Interviewer: The target is a sigma24-like specialized sigma subunit of DNA-directed RNA polymerase, from Actinomycetes.

Target sequence: MQSLIDESPSGADLLERARAGDQAAFTTLVEQHRDRLWAICLRITGNQHDAEDAMQDALVAAWRAIGNFRGDAQLSTWLYRIGSNAALARIRKRTDADDIADHDPMSHLDVAAQVVVSDRIAEALSQVPDAYRATFVLRVYGELSYSEIAEAQGIGLQTVRSRISRARSILSELLADLR

Starting minibinder: MTLDEYYSELEELIKKDPKKYKPPLMMLAVVLSPEENVDEAMKEIEEIYEEMEKNPEKVDEYAKKLIEVAKKYA

Designer: Every structure and binding verdict here comes from computation, not measurement.

Interviewer: True or false: with binder Pro24 to Asp and Glu46 to Gln, binding falls below the starting design's.

Designer: False; predicted binding is about the same. Asp24, on helix 2, gains a salt bridge to target Arg43, a hydrogen bond to Tyr141 and packing against Ile121. Gln46, on helix 3, removes a negative charge near target Glu143. Packing elsewhere comes and goes, and the start remains the current lead.

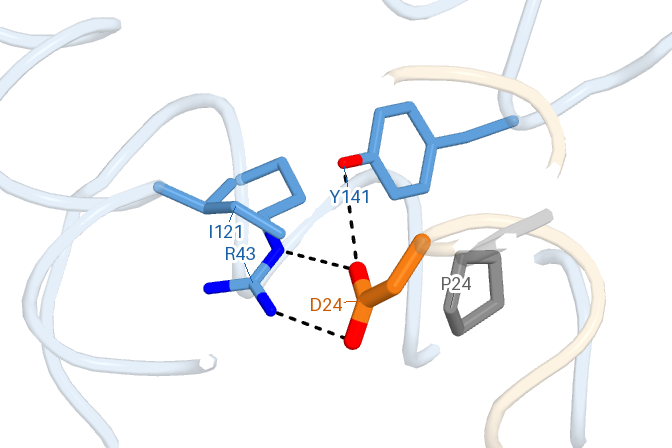
Binder Pro24 to Asp, with the old side chain gray, the new one orange, and target Arg43, Ile121 and Tyr141 blue. Each close-up shows one of several predicted models, with close polar atoms joined by dashes; some don't hold up in repeat predictions, and the text doesn't count them.

Interviewer: Does Glu46 to Gln alone raise, lower or preserve binding?

Designer: It preserves it in the model. The like-charge pairing with target Glu143 disappears, but glutamine makes no lasting contact in its place. The substitution is not kept.

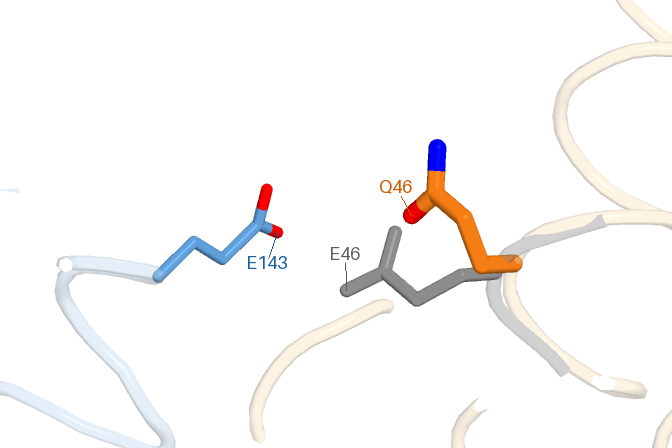
Binder Glu46 to Gln, with target Glu143.

Interviewer: Your verdict on Val38 to Glu: a help, a hindrance or neither?

Designer: Neither, by prediction. On helix 3, valine rests against target Arg168. Glutamate adds salt bridges to target Arg139 and Arg168 and a hydrogen bond to Tyr146. The cost of stripping water from those charges may cancel the benefit. Valine stays.

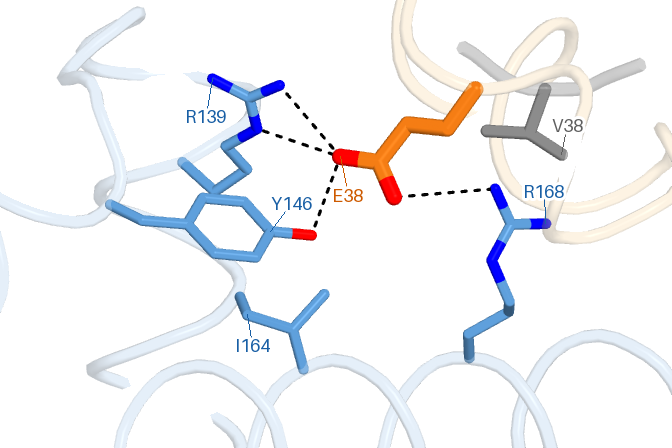
Binder Val38 to Glu, with target Arg139, Tyr146 and Arg168.

Interviewer: Glu9 to Met with Lys22 to Tyr: good idea or bad?

Designer: Neither, really; computed binding holds steady. Met9, on helix 1, settles against target Ala113, which glutamate only grazes. Tyr22, on helix 2, still touches target Glu143 but gives up lysine's salt bridge. The effects may offset each other, and neither substitution is kept.

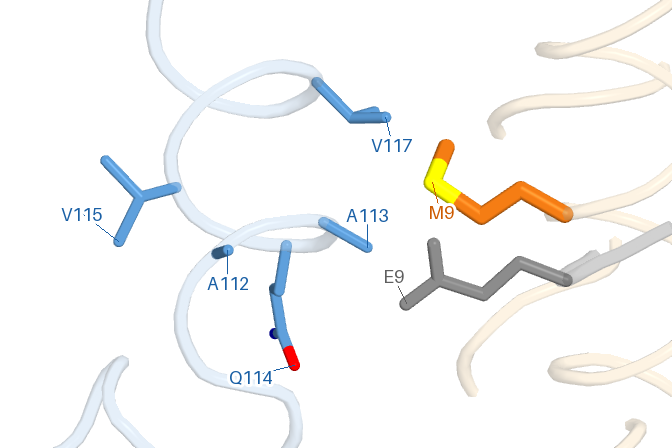
Binder Glu9 to Met, with target Ala113, Gln114 and Val115.

Interviewer: Does binding survive Lys22 to Arg and Pro23 to Gly intact?

Designer: Yes, and it is predicted to improve, making this candidate the current lead. Arg22 keeps the salt bridge to target Glu143, despite lying near the target's positive Arg36. Gly23 gives up proline's packing against target Arg36 and Tyr141, while binder Met27 reaches target Leu171 and binder Asp39 pairs with target Arg139. Losing the proline ring may let helix 2 sit better, but neither substitution can take the credit alone.

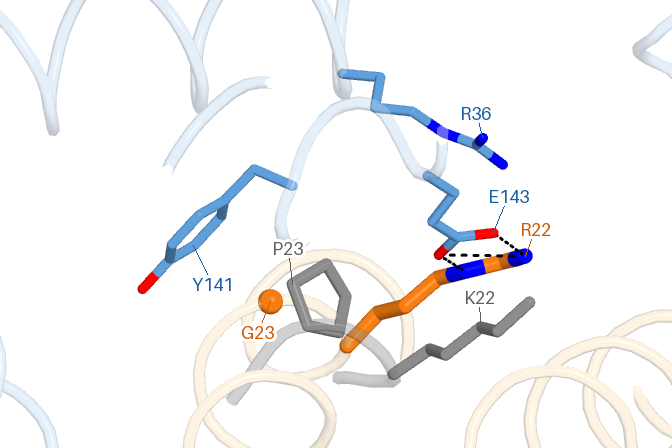
Binder Lys22 to Arg and Pro23 to Gly, with target Arg36, Tyr141 and Glu143.

Interviewer: Is Met1 to Ile with Gly23 to Ile worth synthesizing for tighter binding?

Designer: No, it is expected to bind far worse than the current lead, which stands. At the binder's N-terminus, Ile1 loses methionine's contact with target Val116. Ile23 presses on target Tyr141, and binder Met26 leaves target Glu143. A branched side chain at 23 may crowd the interface, though either substitution could contribute.

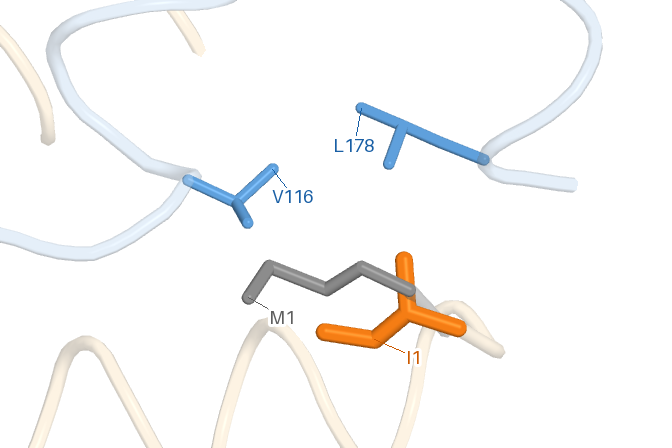
Binder Met1 to Ile, with target Val116 and Leu178.

Interviewer: True or false: with Gly23 to Val and Pro24 to Phe, the candidate binds less well than the current lead.

Designer: True, predicted binding weakens, so both are dropped. Val23 meets target Tyr141, and Phe24 adds target Val117 to the Ile121 contact that proline makes in the current lead. However, binder Met26 loses target Val140, and binder Met1 loses target Val116. The extra bulk may shift helix 2.

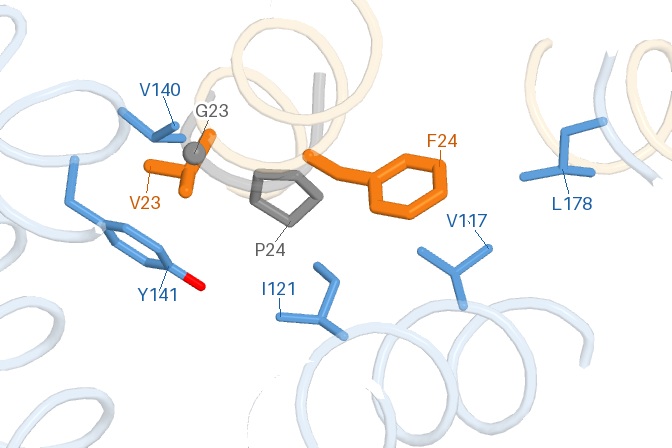
Binder Gly23 to Val and Pro24 to Phe, with target Val117, Ile121 and Tyr141.

Interviewer: Indicate whether Glu9 to His raises, lowers or preserves binding.

Designer: It preserves computed binding. In the current lead, Glu9 lies against target Val117, whereas histidine merely brushes target Val115. That packing seems to matter little here, and glutamate stays.

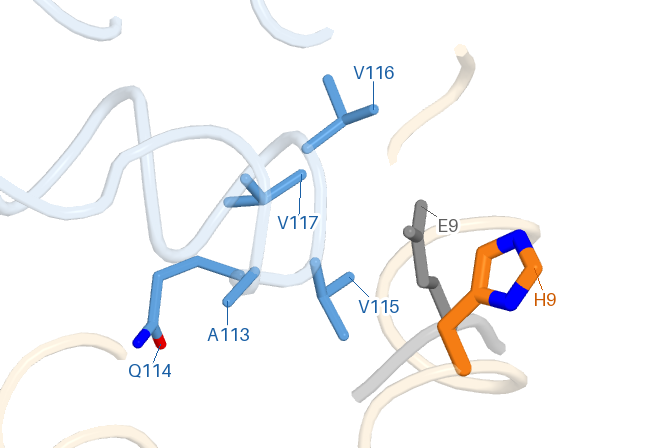
Binder Glu9 to His, with target Val115 and Val117.

Interviewer: What is your verdict on Arg22 to Lys with Met26 to Tyr: help, hindrance or neither?

Designer: A hindrance in the model, so the current lead holds. Lysine keeps arginine's salt bridge to target Glu143. Tyr26, on helix 2, also touches that glutamate but loses methionine's contact with target Val140. A flexible, nonpolar chain may fit there better than a rigid ring, although this pair does not isolate the cause.

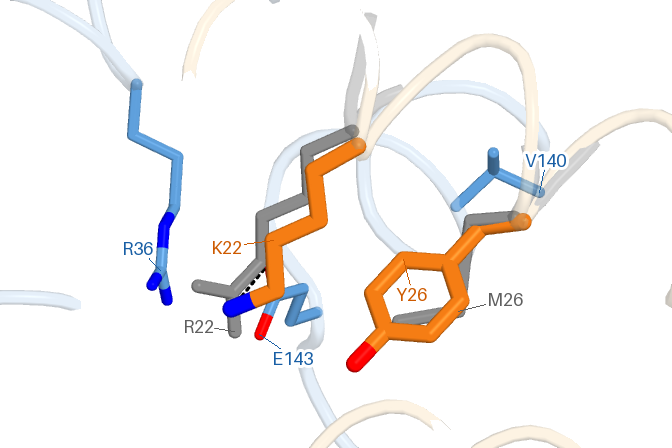
Binder Arg22 to Lys and Met26 to Tyr, with target Arg36, Val140 and Glu143.

Interviewer: Pro24 to Asp by itself: good idea or bad for binding?

Designer: Good idea; predicted affinity rises, and this becomes the current lead. Aspartate keeps proline's contact with target Ile121, while its carboxylate forms a salt bridge with target Arg43 and a hydrogen bond with Tyr141. The same contacts bring no net gain in the first candidate, so their value may depend on having Arg22 and Gly23 alongside in the binder.

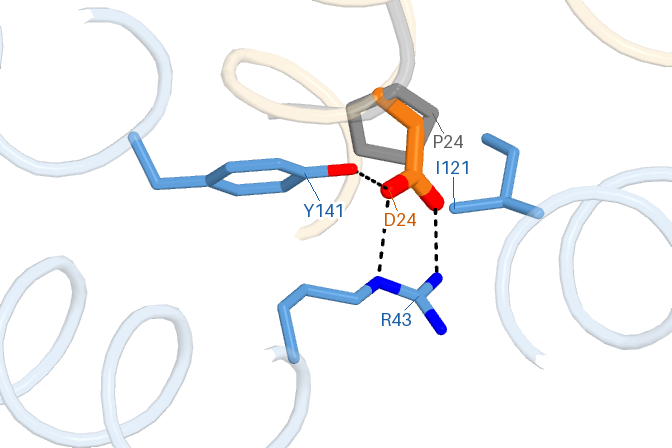
Binder Pro24 to Asp, with target Arg43, Ile121 and Tyr141.

Interviewer: Does binding come through Gly23 to Ser and Asp24 to Pro intact?

Designer: No, modelled binding weakens sharply, and neither is kept. Proline loses all of aspartate's contacts, Ser23 leans on target Tyr141, and binder Tyr6 loses interactions with target Val117, Arg120 and Leu178. The fall is larger than the gain from Asp24, suggesting that serine carries its own cost.

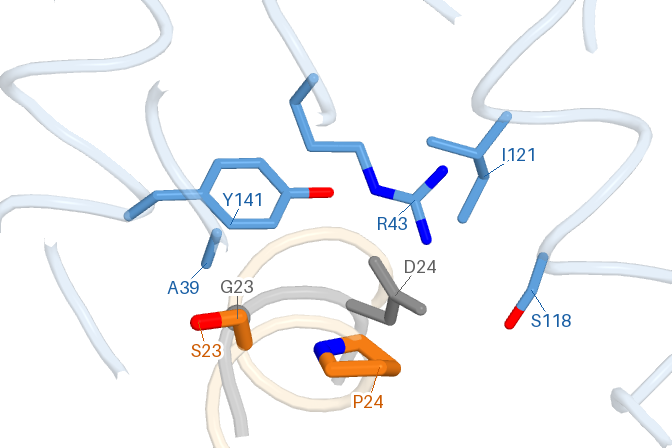
Binder Gly23 to Ser and Asp24 to Pro, with target Arg43, Ile121 and Tyr141.

Interviewer: If I want tighter binding, is Gly23 to Ser with Met42 to Phe worth making?

Designer: No, it is predicted to bind much worse, so the current lead stays. Ser23 again meets target Tyr141, and binder Met26 loses target Val140. On helix 3, Phe42 gives up methionine's packing against target Arg139. Even serine may be too large at 23, though the loss at 42 could share the blame.

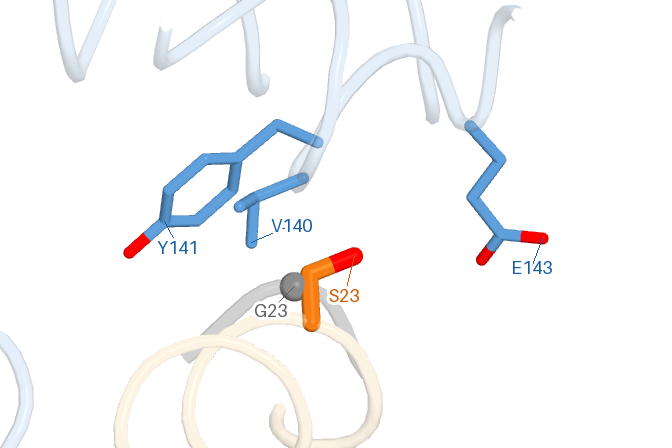
Binder Gly23 to Ser, with target Val140, Tyr141 and Glu143.

Interviewer: True or false: with Met27 to Phe and Glu46 to Arg, binding falls short of the current lead's.

Designer: False; computed binding improves, and both are carried forward. Phe27, on helix 2, occupies methionine's hydrophobic pocket among target Ile121, Leu125, Phe136, Tyr141, Leu171 and Leu175, though it no longer touches Val140. The ring may fill that space more snugly. Arg46 rests against target Glu143, replacing a like charge with an opposite one. Either substitution, or both, could supply the gain.

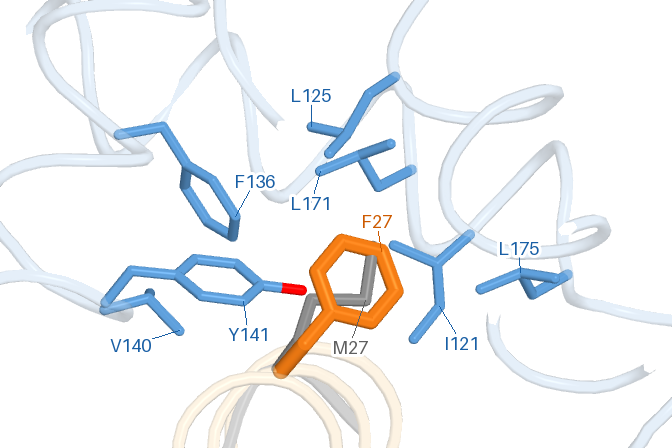
Binder Met27 to Phe, with target Ile121, Leu125, Phe136, Tyr141, Leu171 and Leu175.

Interviewer: Does Asp24 to Gln raise, lower or preserve binding?

Designer: It lowers predicted binding. Glutamine still touches target Ile121 but loses the salt bridge to Arg43 and the hydrogen bond to Tyr141. Binder Tyr6 also parts from target Val116 and Arg120. The site appears to prefer a short, negative side chain, and aspartate stays.

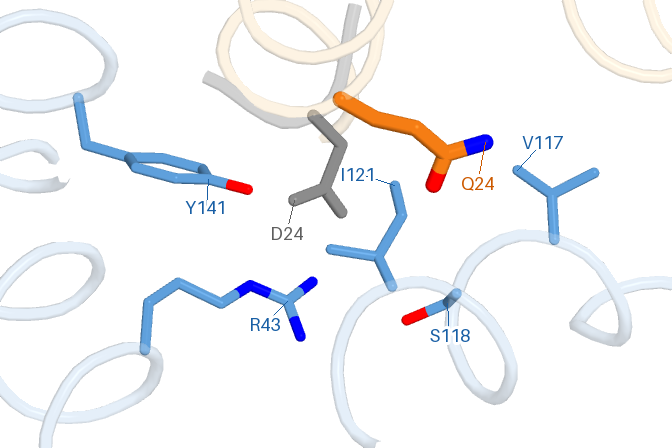
Binder Asp24 to Gln, with target Arg43, Ile121 and Tyr141.

Interviewer: And Gly23 to Leu with Asp24 to Ala: a help, a hindrance or neither?

Designer: A large hindrance, by prediction, so neither is kept. Leucine lies against target Tyr141, which glycine only skims, while alanine cannot make aspartate's polar bonds to target Arg43 and Tyr141. Crowding and lost bonds plausibly add together.

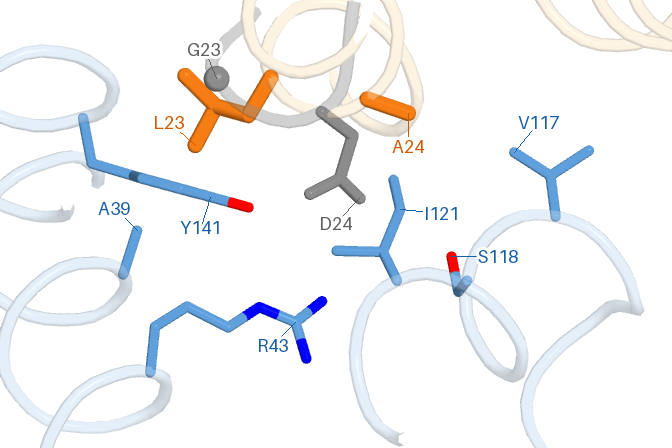
Binder Gly23 to Leu and Asp24 to Ala, with target Arg43, Ile121 and Tyr141.

Interviewer: Which candidate is best overall?

Designer: The one carrying Lys22 to Arg, Pro23 to Gly, Pro24 to Asp, Met27 to Phe and Glu46 to Arg. It is predicted to bind far better than the start, and its interface is modelled with confidence.

Final sequence: MTLDEYYSELEELIKKDPKKYRGDLMFLAVVLSPEENVDEAMKEIREIYEEMEKNPEKVDEYAKKLIEVAKKYA

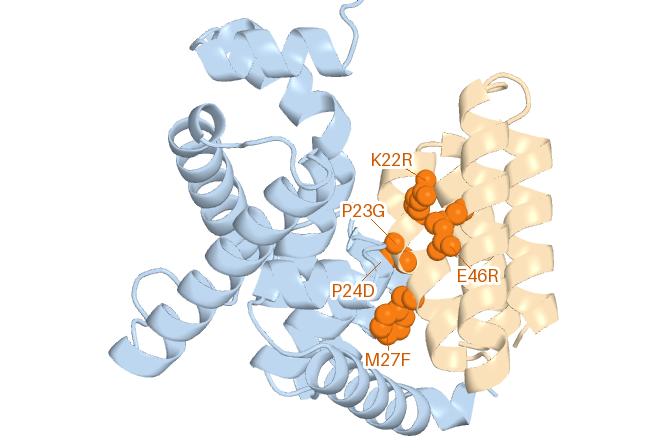
The final complex, with the target pale blue, the binder pale orange and side chains that differ from the start as orange spheres.

Interviewer: What does this target want from a binder?

Designer: The predictions favor an interface centered on helix 2, with a large hydrophobic side chain at binder position 27 in the pocket around target Phe136, flanked by binder Met26, Val30 and Val31. They favor glycine at 23 and, beside it, aspartate at 24 to engage target Arg43 and Tyr141. The best candidate also sets positive side chains at 22 and 46 against target Glu143, while binder Tyr6 lies along target Val116, Val117 and Arg120.

Above all, the predictions argue against adding a side chain at binder position 23: every candidate replacing that glycine fares worse, though each carries a second substitution. They also disfavor neutral replacements for Asp24 and, less certainly, aromatic rings at 26 or 42. The substitutions at 9 and the added salt bridges at 38 bring no computed gain, so extra contacts alone do not make a better design.